Researcher: The target is a DUF5063 domain-containing protein from Saprospiraceae.

Target sequence: MNTQFKEISAADYQLLVEAIPLIAILIAGADNEIDLKEKTWAEKIVKIRSYHNHFDLKSYYKDVDLQYAELFEKGMAELPVSAEERCSVISNKLSQLNPILRKLPMRTSSQLYTSFLAYAEQIARSSGGILRMMSVSKEETVWIGLPMIDPIFYDDFEEEE

Starting minibinder sequence: MTLEEFLEKATEDWNEESKEVVEELKEMFPDRRELVYQVYLLASGGGDPPNPEAKAYYEKVMQ

In silico complex, binder last:
Amino acid sequence: MNTQFKEISAADYQLLVEAIPLIAILIAGADNEIDLKEKTWAEKIVKIRSYHNHFDLKSYYKDVDLQYAELFEKGMAELPVSAEERCSVISNKLSQLNPILRKLPMRTSSQLYTSFLAYAEQIARSSGGILRMMSVSKEETVWIGLPMIDPIFYDDFEEEE
Amino acid sequence: MTLEEFLEKATEDWNEESKEVVEELKEMFPDRRELVYQVYLLASGGGDPPNPEAKAYYEKVMQ
């Protein structure tokens, strides 16, 4: 856990790590079963973010990458089979991030929030089918904005360091 | 700046394994505007990529 996360417990940090596989299941499974293409794409995004300077979150995404496959499969095994019930359970779990995000430096929380939104959108667009040039599915539209997470916006020019 | 120059600039810091994803995206997103969108999101995560020319190209394409 790097210095930008020093204000939260190891348990809180672990919940942030678990958020990424939960978002993947939420979006890719919003309407039905998760296919192999969506599952594979969601994991590739994590790996790219773990290799490169994605905001200041490279170390966070390395920790996510180490656990992603195991946490994803655990979620698939333990979460409800019904998409409606599963999304409700995931929504409740993700809402628990709000107090954690409020403890972090605002720059870090904003980067995490923005990163989560981008992740959700990329997964949703992959399930919409490139070859057909189709838009995001109606079911994914409900969750793509991550309505259970309070928006966090940060203006770089306001930061006093 | 051309599309190919954008793809190169946006991903210039990526390792070889990650750059292979760009080739997959080109097949997945044959529409230029969507391809630019997806690559930018991967490179920036919703923030800014390290290359300001890539950011400028993205903003122009998305308008």

Modeller: All structures and binding changes here are computed predictions, and none is confirmed by measurement.

Researcher: The first trial is G46A, in a binder loop. What happens?

Modeller: Predicted binding is about the same. Glycine only grazes target F55, T114 and A118, and alanine just brushes F55 and T114. The added methyl group seems to find little to grip, and the starting sequence remains the best design so far.

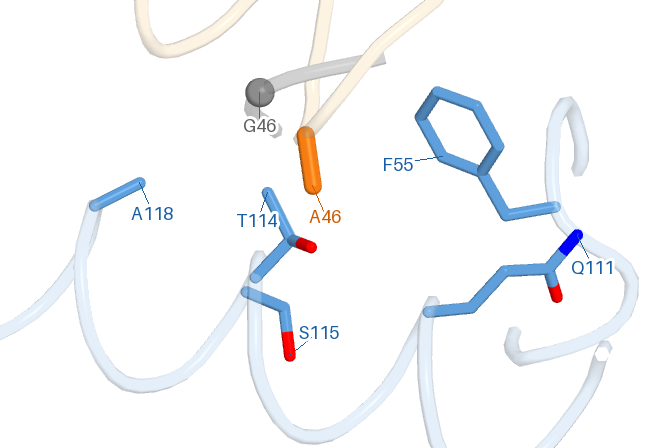
G46A near target F55, T114 and A118, with the old side chain gray, the new one orange and target residues blue. These views use one predicted model apiece and draw its polar contacts as dashes; some don't hold up in repeat predictions, and the text doesn't count them.

Researcher: What about Q38M, in the binder's third helix?

Modeller: It is predicted to bind about as well, and is not kept. Methionine rests against target Q122 and R125, which glutamine only skims, but binder E34 loses its salt bridge to R125. The gain and loss may cancel.

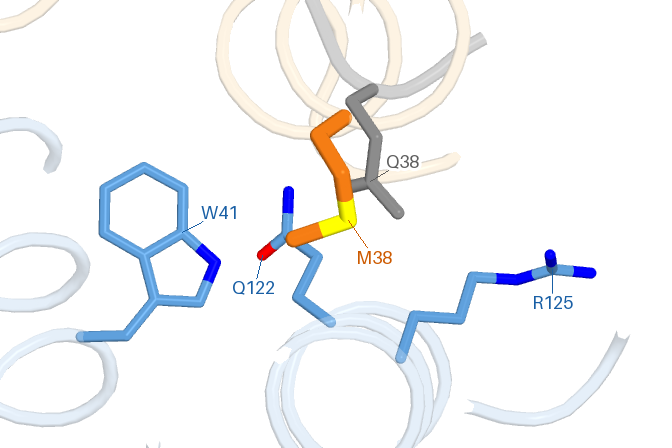
Q38M with target W41, Q122 and R125.

Researcher: How does P49F+A56E fare, in a loop and the fourth helix?

Modeller: The pair is predicted to bind better and becomes the best design so far. Neither position holds a lasting contact with the target, before or after. Elsewhere, binder N15 meets target Y51, while binder S18 loses its hydrogen bond to target H52. These contacts don't clearly explain the gain, and neither swap can be credited alone.

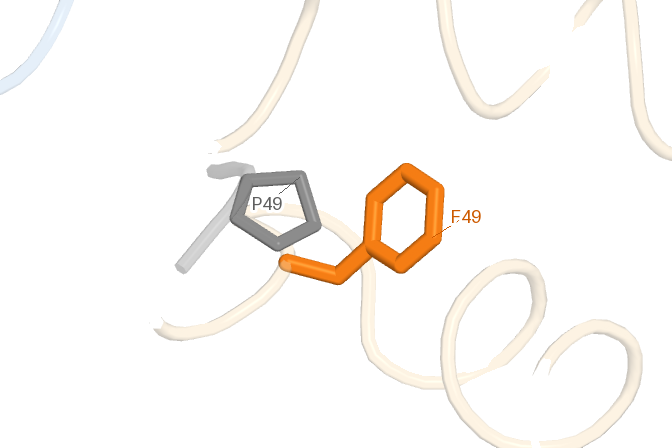
P49F, with no target residue near enough to be drawn.

Researcher: And W14F, in the loop before the second helix?

Modeller: This swap is predicted to bind more weakly, so it is set aside. Tryptophan lies against target I48 and H52, whereas the smaller ring reaches only H52. Binder M28 also loses target K37, and binder Q38 loses its packing and a backbone hydrogen bond with target Q122, suggesting a shift that spreads across the interface.

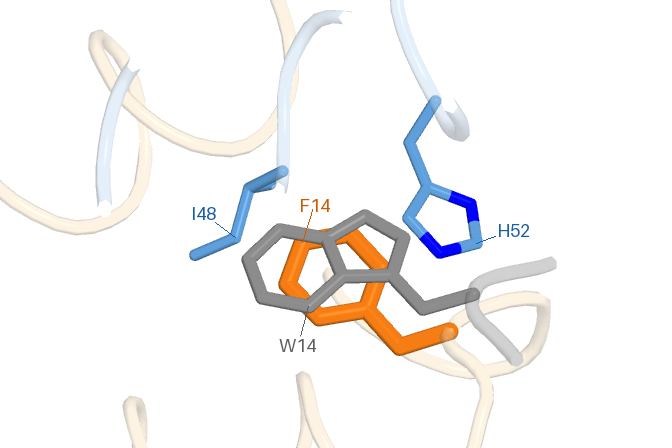
W14F beside target I48 and H52.

Researcher: What does V21G+L42M do, across the second and third helices?

Modeller: It is predicted to destabilize the complex and is dropped. Valine covers target W41, K44 and I48, while glycine hardly reaches K44. Methionine retains leucine's contacts with target W41, I45 and I48, but not Q122. Lost hydrophobic packing and glycine's flexibility in a helix are plausible causes, though the two swaps aren't separated.

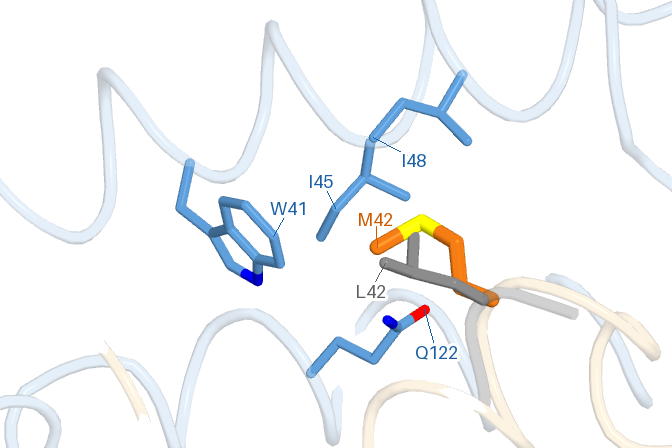
L42M among target W41, I45, I48 and Q122.

Researcher: Next is L42K+S44I, both in the third helix.

Modeller: That design is predicted to bind far worse and is discarded. Beforehand, binder L42 sits against target W41, I45, I48 and Q122, and binder S44 skims target H54 and F55. The variant can't be placed reliably, so its contacts are unknown. Burying lysine's charge in a mostly hydrophobic patch could be costly, but the isoleucine may contribute too.

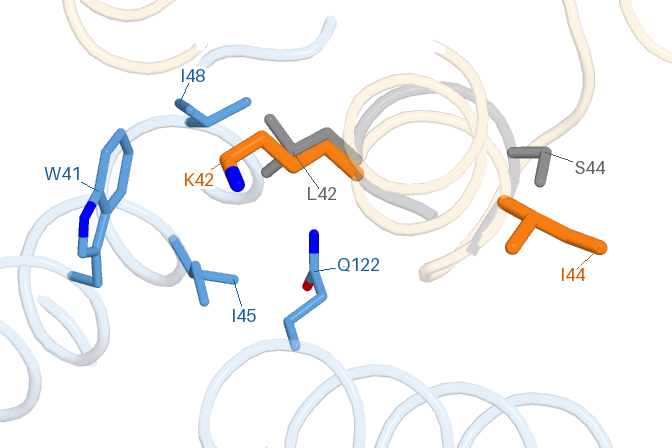
L42K+S44I with target W41, I45, I48 and Q122.

Researcher: What comes of L25A, in the second helix?

Modeller: It is predicted to bind more tightly and joins P49F+A56E in the best design so far. Both side chains contact target W41. Binder S18 regains its hydrogen bond and packing with target H52, and binder M28 gains a backbone hydrogen bond to target K37, although binder N15 and L42 let go of target Y51 and Q122, respectively. A smaller residue may let the helix settle better beside the bulky tryptophan.

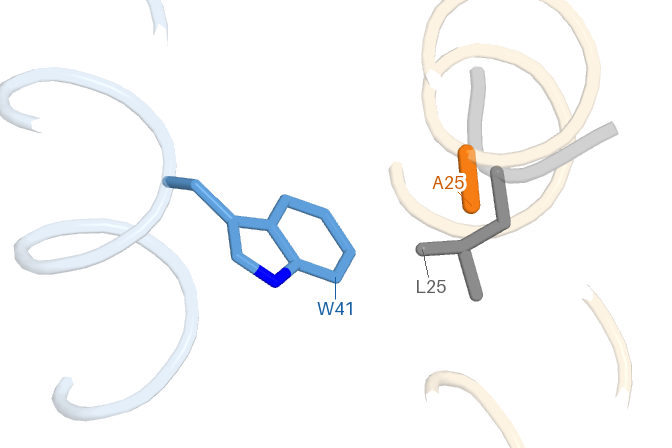
L25A next to target W41.

Researcher: And E17I, earlier in that helix?

Modeller: Predicted binding is essentially unchanged, so glutamate stays. Isoleucine leans on target Y51, which glutamate only brushes, and binder F29 picks up target K37. The extra contact brings no evident benefit.

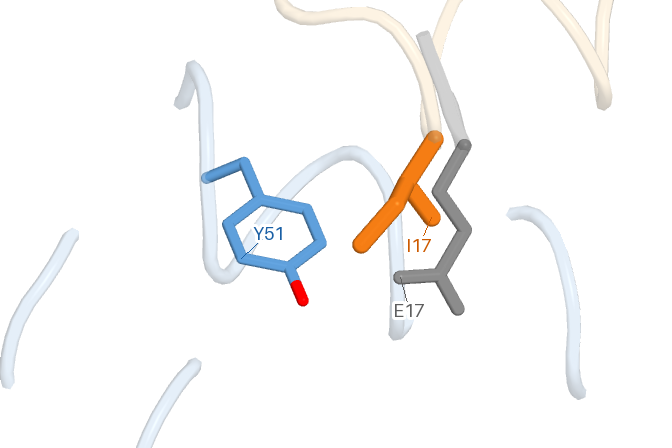
E17I next to target Y51.

Researcher: How about W14Q+S44V, in the loop and the third helix?

Modeller: The combination is predicted to bind far more weakly and is not kept. Glutamine touches and hydrogen-bonds to target H52 but gives up tryptophan's contact with target I48. Valine grazes target T114, where serine has no regular partner. Binder S18 loses its hold on H52, while binder D13 gains a backbone hydrogen bond to target N53 and binder N15 meets target Y51. Losing the aromatic ring may matter, but this trial doesn't isolate it.

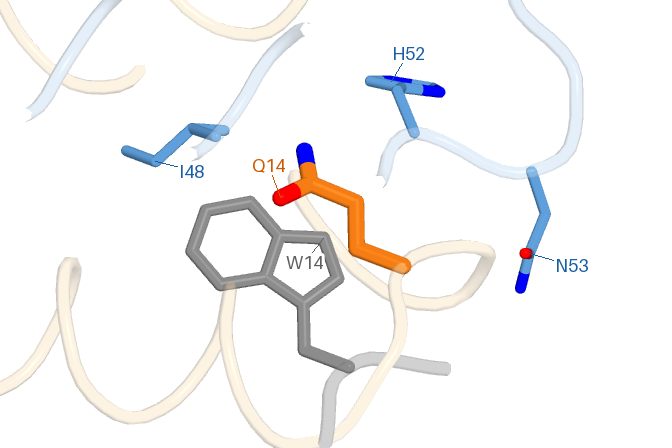
W14Q with target I48, H52 and N53.

Researcher: What is the outcome of Q38L, in the third helix?

Modeller: It is predicted to bind worse, so glutamine stays. In the best design so far, binder Q38 nestles against target W41 and Q122 and hydrogen-bonds to both, with backbone bonds to Q122 as well. Leucine contacts target Q122 and R125 without those bonds. Binder F29 and L42 gain packing there too, but binder M28 loses its backbone bond to target K37. Hydrophobic contact apparently can't replace the amide's network.

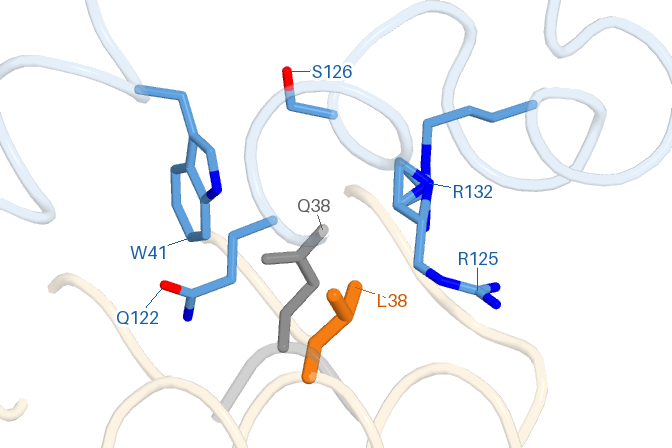
Q38L among target W41, Q122, R125 and S126.

Researcher: And the two loop swaps N15I+P50S?

Modeller: They are predicted to destabilize the complex greatly, and both are dropped. Binder N15 and P50 rest on target H52 and H54, respectively, but the variant has no trustworthy bound arrangement. Asparagine and proline often shape loops, so altered backbone geometry is one possible cause.

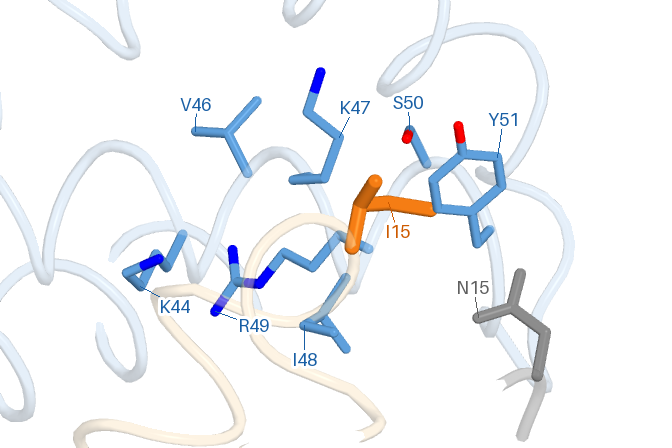
N15I, with the variant laid onto the earlier design's pose, near target K47, I48, R49 and Y51.

Researcher: What happens with W14F+E59D, in the loop and the fourth helix?

Modeller: Together they are predicted to bind better, and both enter the best design so far. Phenylalanine here keeps tryptophan's contacts with target I48 and H52, while binder position 59 has no persistent target partner either way. W14F alone loses I48 in the earlier trial. The different outcome could reflect E59D, the L25A now present, or both.

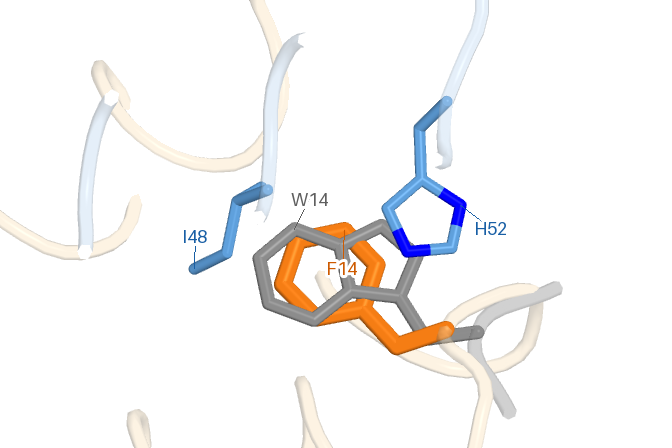
W14F with target I48 and H52.

Researcher: Next comes V21L+E34W, in the second and third helices.

Modeller: This pair is predicted to bind much worse and is rejected. Leucine keeps valine's contacts with target K44 and I48 but loses W41. Tryptophan stays against target R125 and reaches M133 and M134, at the cost of glutamate's salt bridge to R125. Binder S18 also loses target H52, though binder A43 gains a backbone hydrogen bond to it. The added bulk may displace the binder.

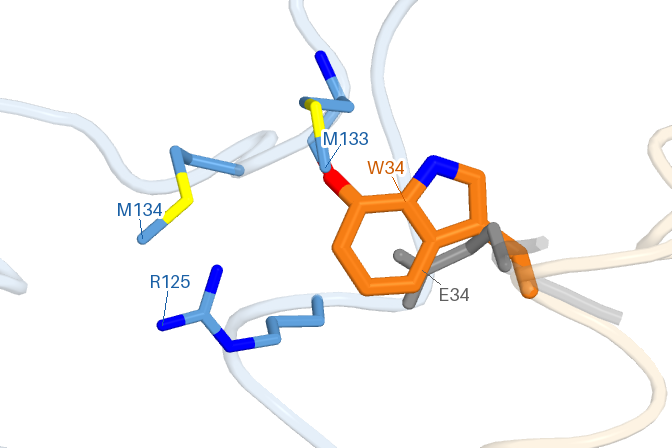
E34W with target R125, M133 and M134.

Researcher: What does A25L do, restoring the original residue?

Modeller: It is predicted to bind more weakly, so alanine stays. Leucine still contacts target W41, but binder F29 loses its packing there and binder Q38 its hydrogen bond. Binder V21 also loses target K44, while binder L41 gains target E121. Both directions of this swap suggest that a small residue leaves its neighbours room to fit.

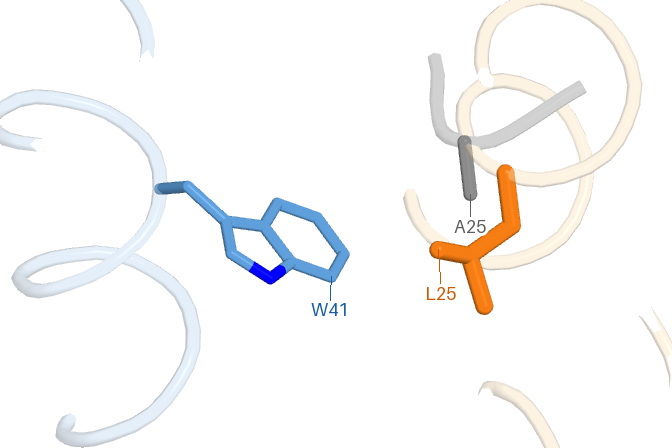
A25L beside target W41.

Researcher: And S18N, in the second helix?

Modeller: It is predicted to bind far worse, and serine is retained. Serine sits against target H52 and hydrogen-bonds to it, whereas asparagine contacts target I48 instead. Both are polar, so length and geometry probably matter here.

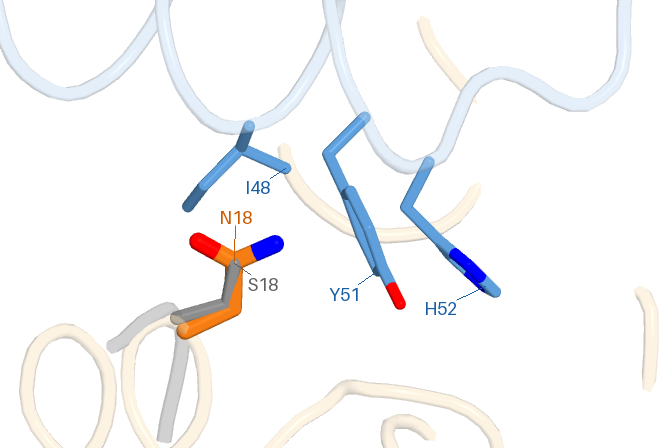
S18N with target I48, Y51 and H52.

Researcher: How does S18T+E24R fare, in the same helix?

Modeller: The pair is predicted to destabilize the complex severely and is dropped. Threonine preserves serine's interactions with target H52 and adds contact with I48 and Y51. Arginine replaces glutamate's salt bridge to target K44 with a positive charge pressed against that lysine. Repulsion is a likely cost, though threonine's branching could also hurt. Binder Q38 loses a backbone bond to target Q122, and binder L42 loses target I45.

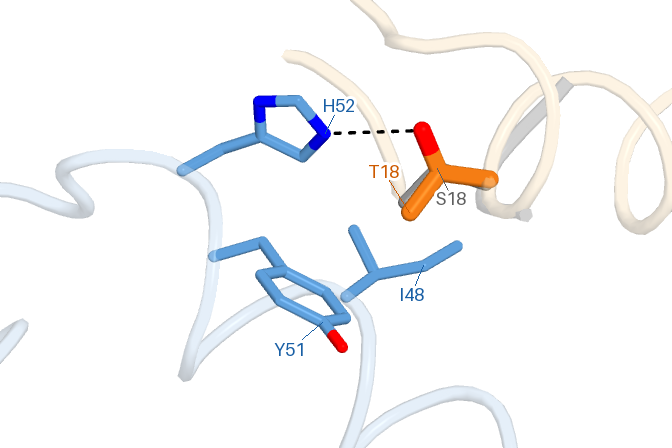
S18T beside target I48, Y51 and H52.

Researcher: What about Y37F, in the third helix?

Modeller: It is predicted to stabilize the complex and is added to the best design so far. Removing the hydroxyl sacrifices a hydrogen bond to target E121, but the ring still lies along E121 and R125 and now meets Q122. Binder E34 loses packing with R125, and binder R33 brings a like charge near it. Perhaps the ring's fit outweighs these costs, since a hydrogen bond competing with water can be worth little.

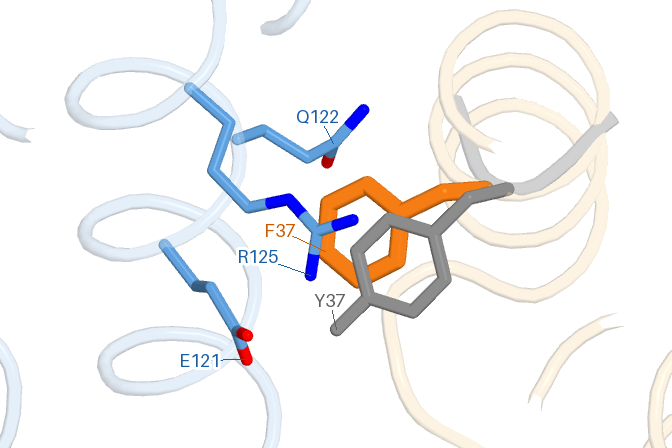
Y37F against target E121, Q122 and R125.

Researcher: And M28S+G47W, in the second helix and a loop?

Modeller: That design is predicted to bind worse and is not kept. Methionine covers target K37 and W41, while serine holds neither. Glycine only skims target F55, whereas tryptophan spreads over F55, S110, Q111, T114 and Y154. This broad new contact may not repay the loss of methionine, or the loop may need glycine's flexibility.

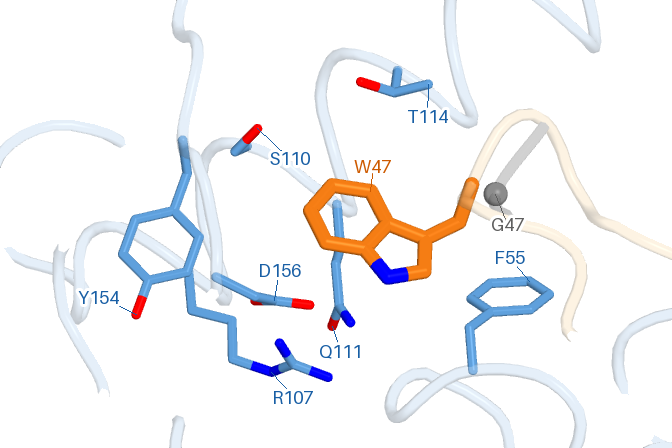
G47W among target F55, S110, Q111, T114 and Y154.

Researcher: What does S18E do, back in the second helix?

Modeller: It is predicted to bind more weakly, so serine stays. Glutamate lies against target Y51 and H52 but lacks serine's hydrogen bond to H52, and binder E17 loses its contact with Y51. As with asparagine and threonine, a larger side chain may fit this spot less well.

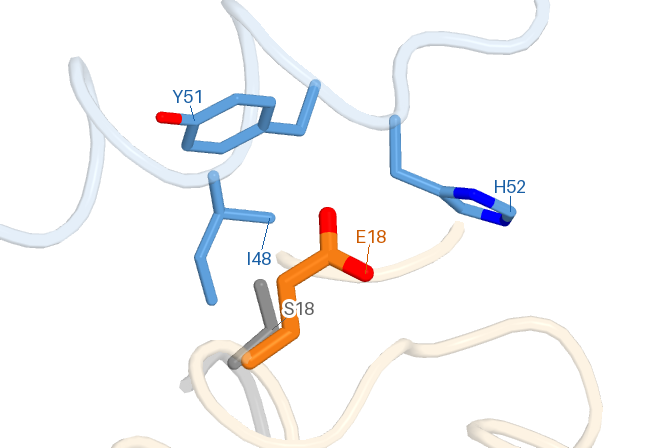
S18E near target I48, Y51 and H52.

Researcher: Which design is best overall?

Modeller: The one carrying W14F+L25A+Y37F+P49F+A56E+E59D. It is predicted to bind far better than the start, and its interface is modelled with confidence.

Final sequence: MTLEEFLEKATEDFNEESKEVVEEAKEMFPDRRELVFQVYLLASGGGDFPNPEAKEYYDKVMQ

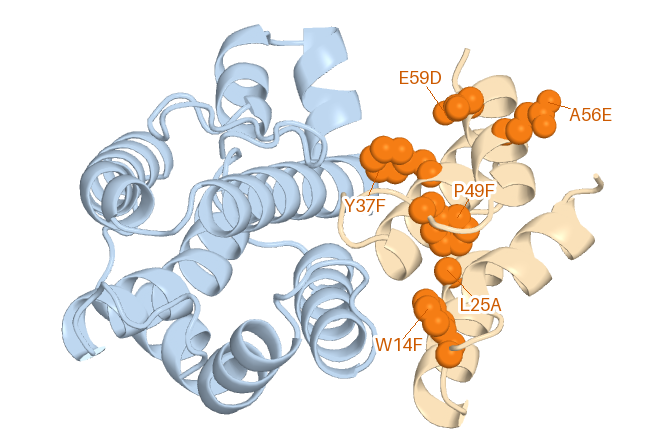
The whole final complex, with the target pale blue, the binder pale orange and side chains that differ from the start as orange spheres.

Researcher: What does this target want from a binder?

Modeller: The predictions favor closely fitted hydrophobic cover over target W41, I45 and I48, supplied by binder V21, M28, F29 and L42, with a small alanine at 25. They also favor an aromatic ring at binder position 14, against target I48 and H52, and phenylalanine at 37, along target E121, Q122 and R125.

Around that core, they favor specific polar partners: binder S18 for target H52, binder Q38 for target W41 and Q122, and the acidic binder E24 and E34 for target K44 and R125. Binder N15 and P50 hold loop contacts with target H52 and H54. Single swaps support the choices at 18, 25, 37 and 38. The rest lean on paired swaps or contacts, and the better ring at 14 depends on context.

The predictions argue against enlarging binder position 18 or 25, replacing the glutamine's hydrogen bonds at 38 with leucine, and, less certainly, placing a positive charge at 24 or 42. Extra contact at the rim brings no predicted gain in the trials where it comes with the loss of established interactions.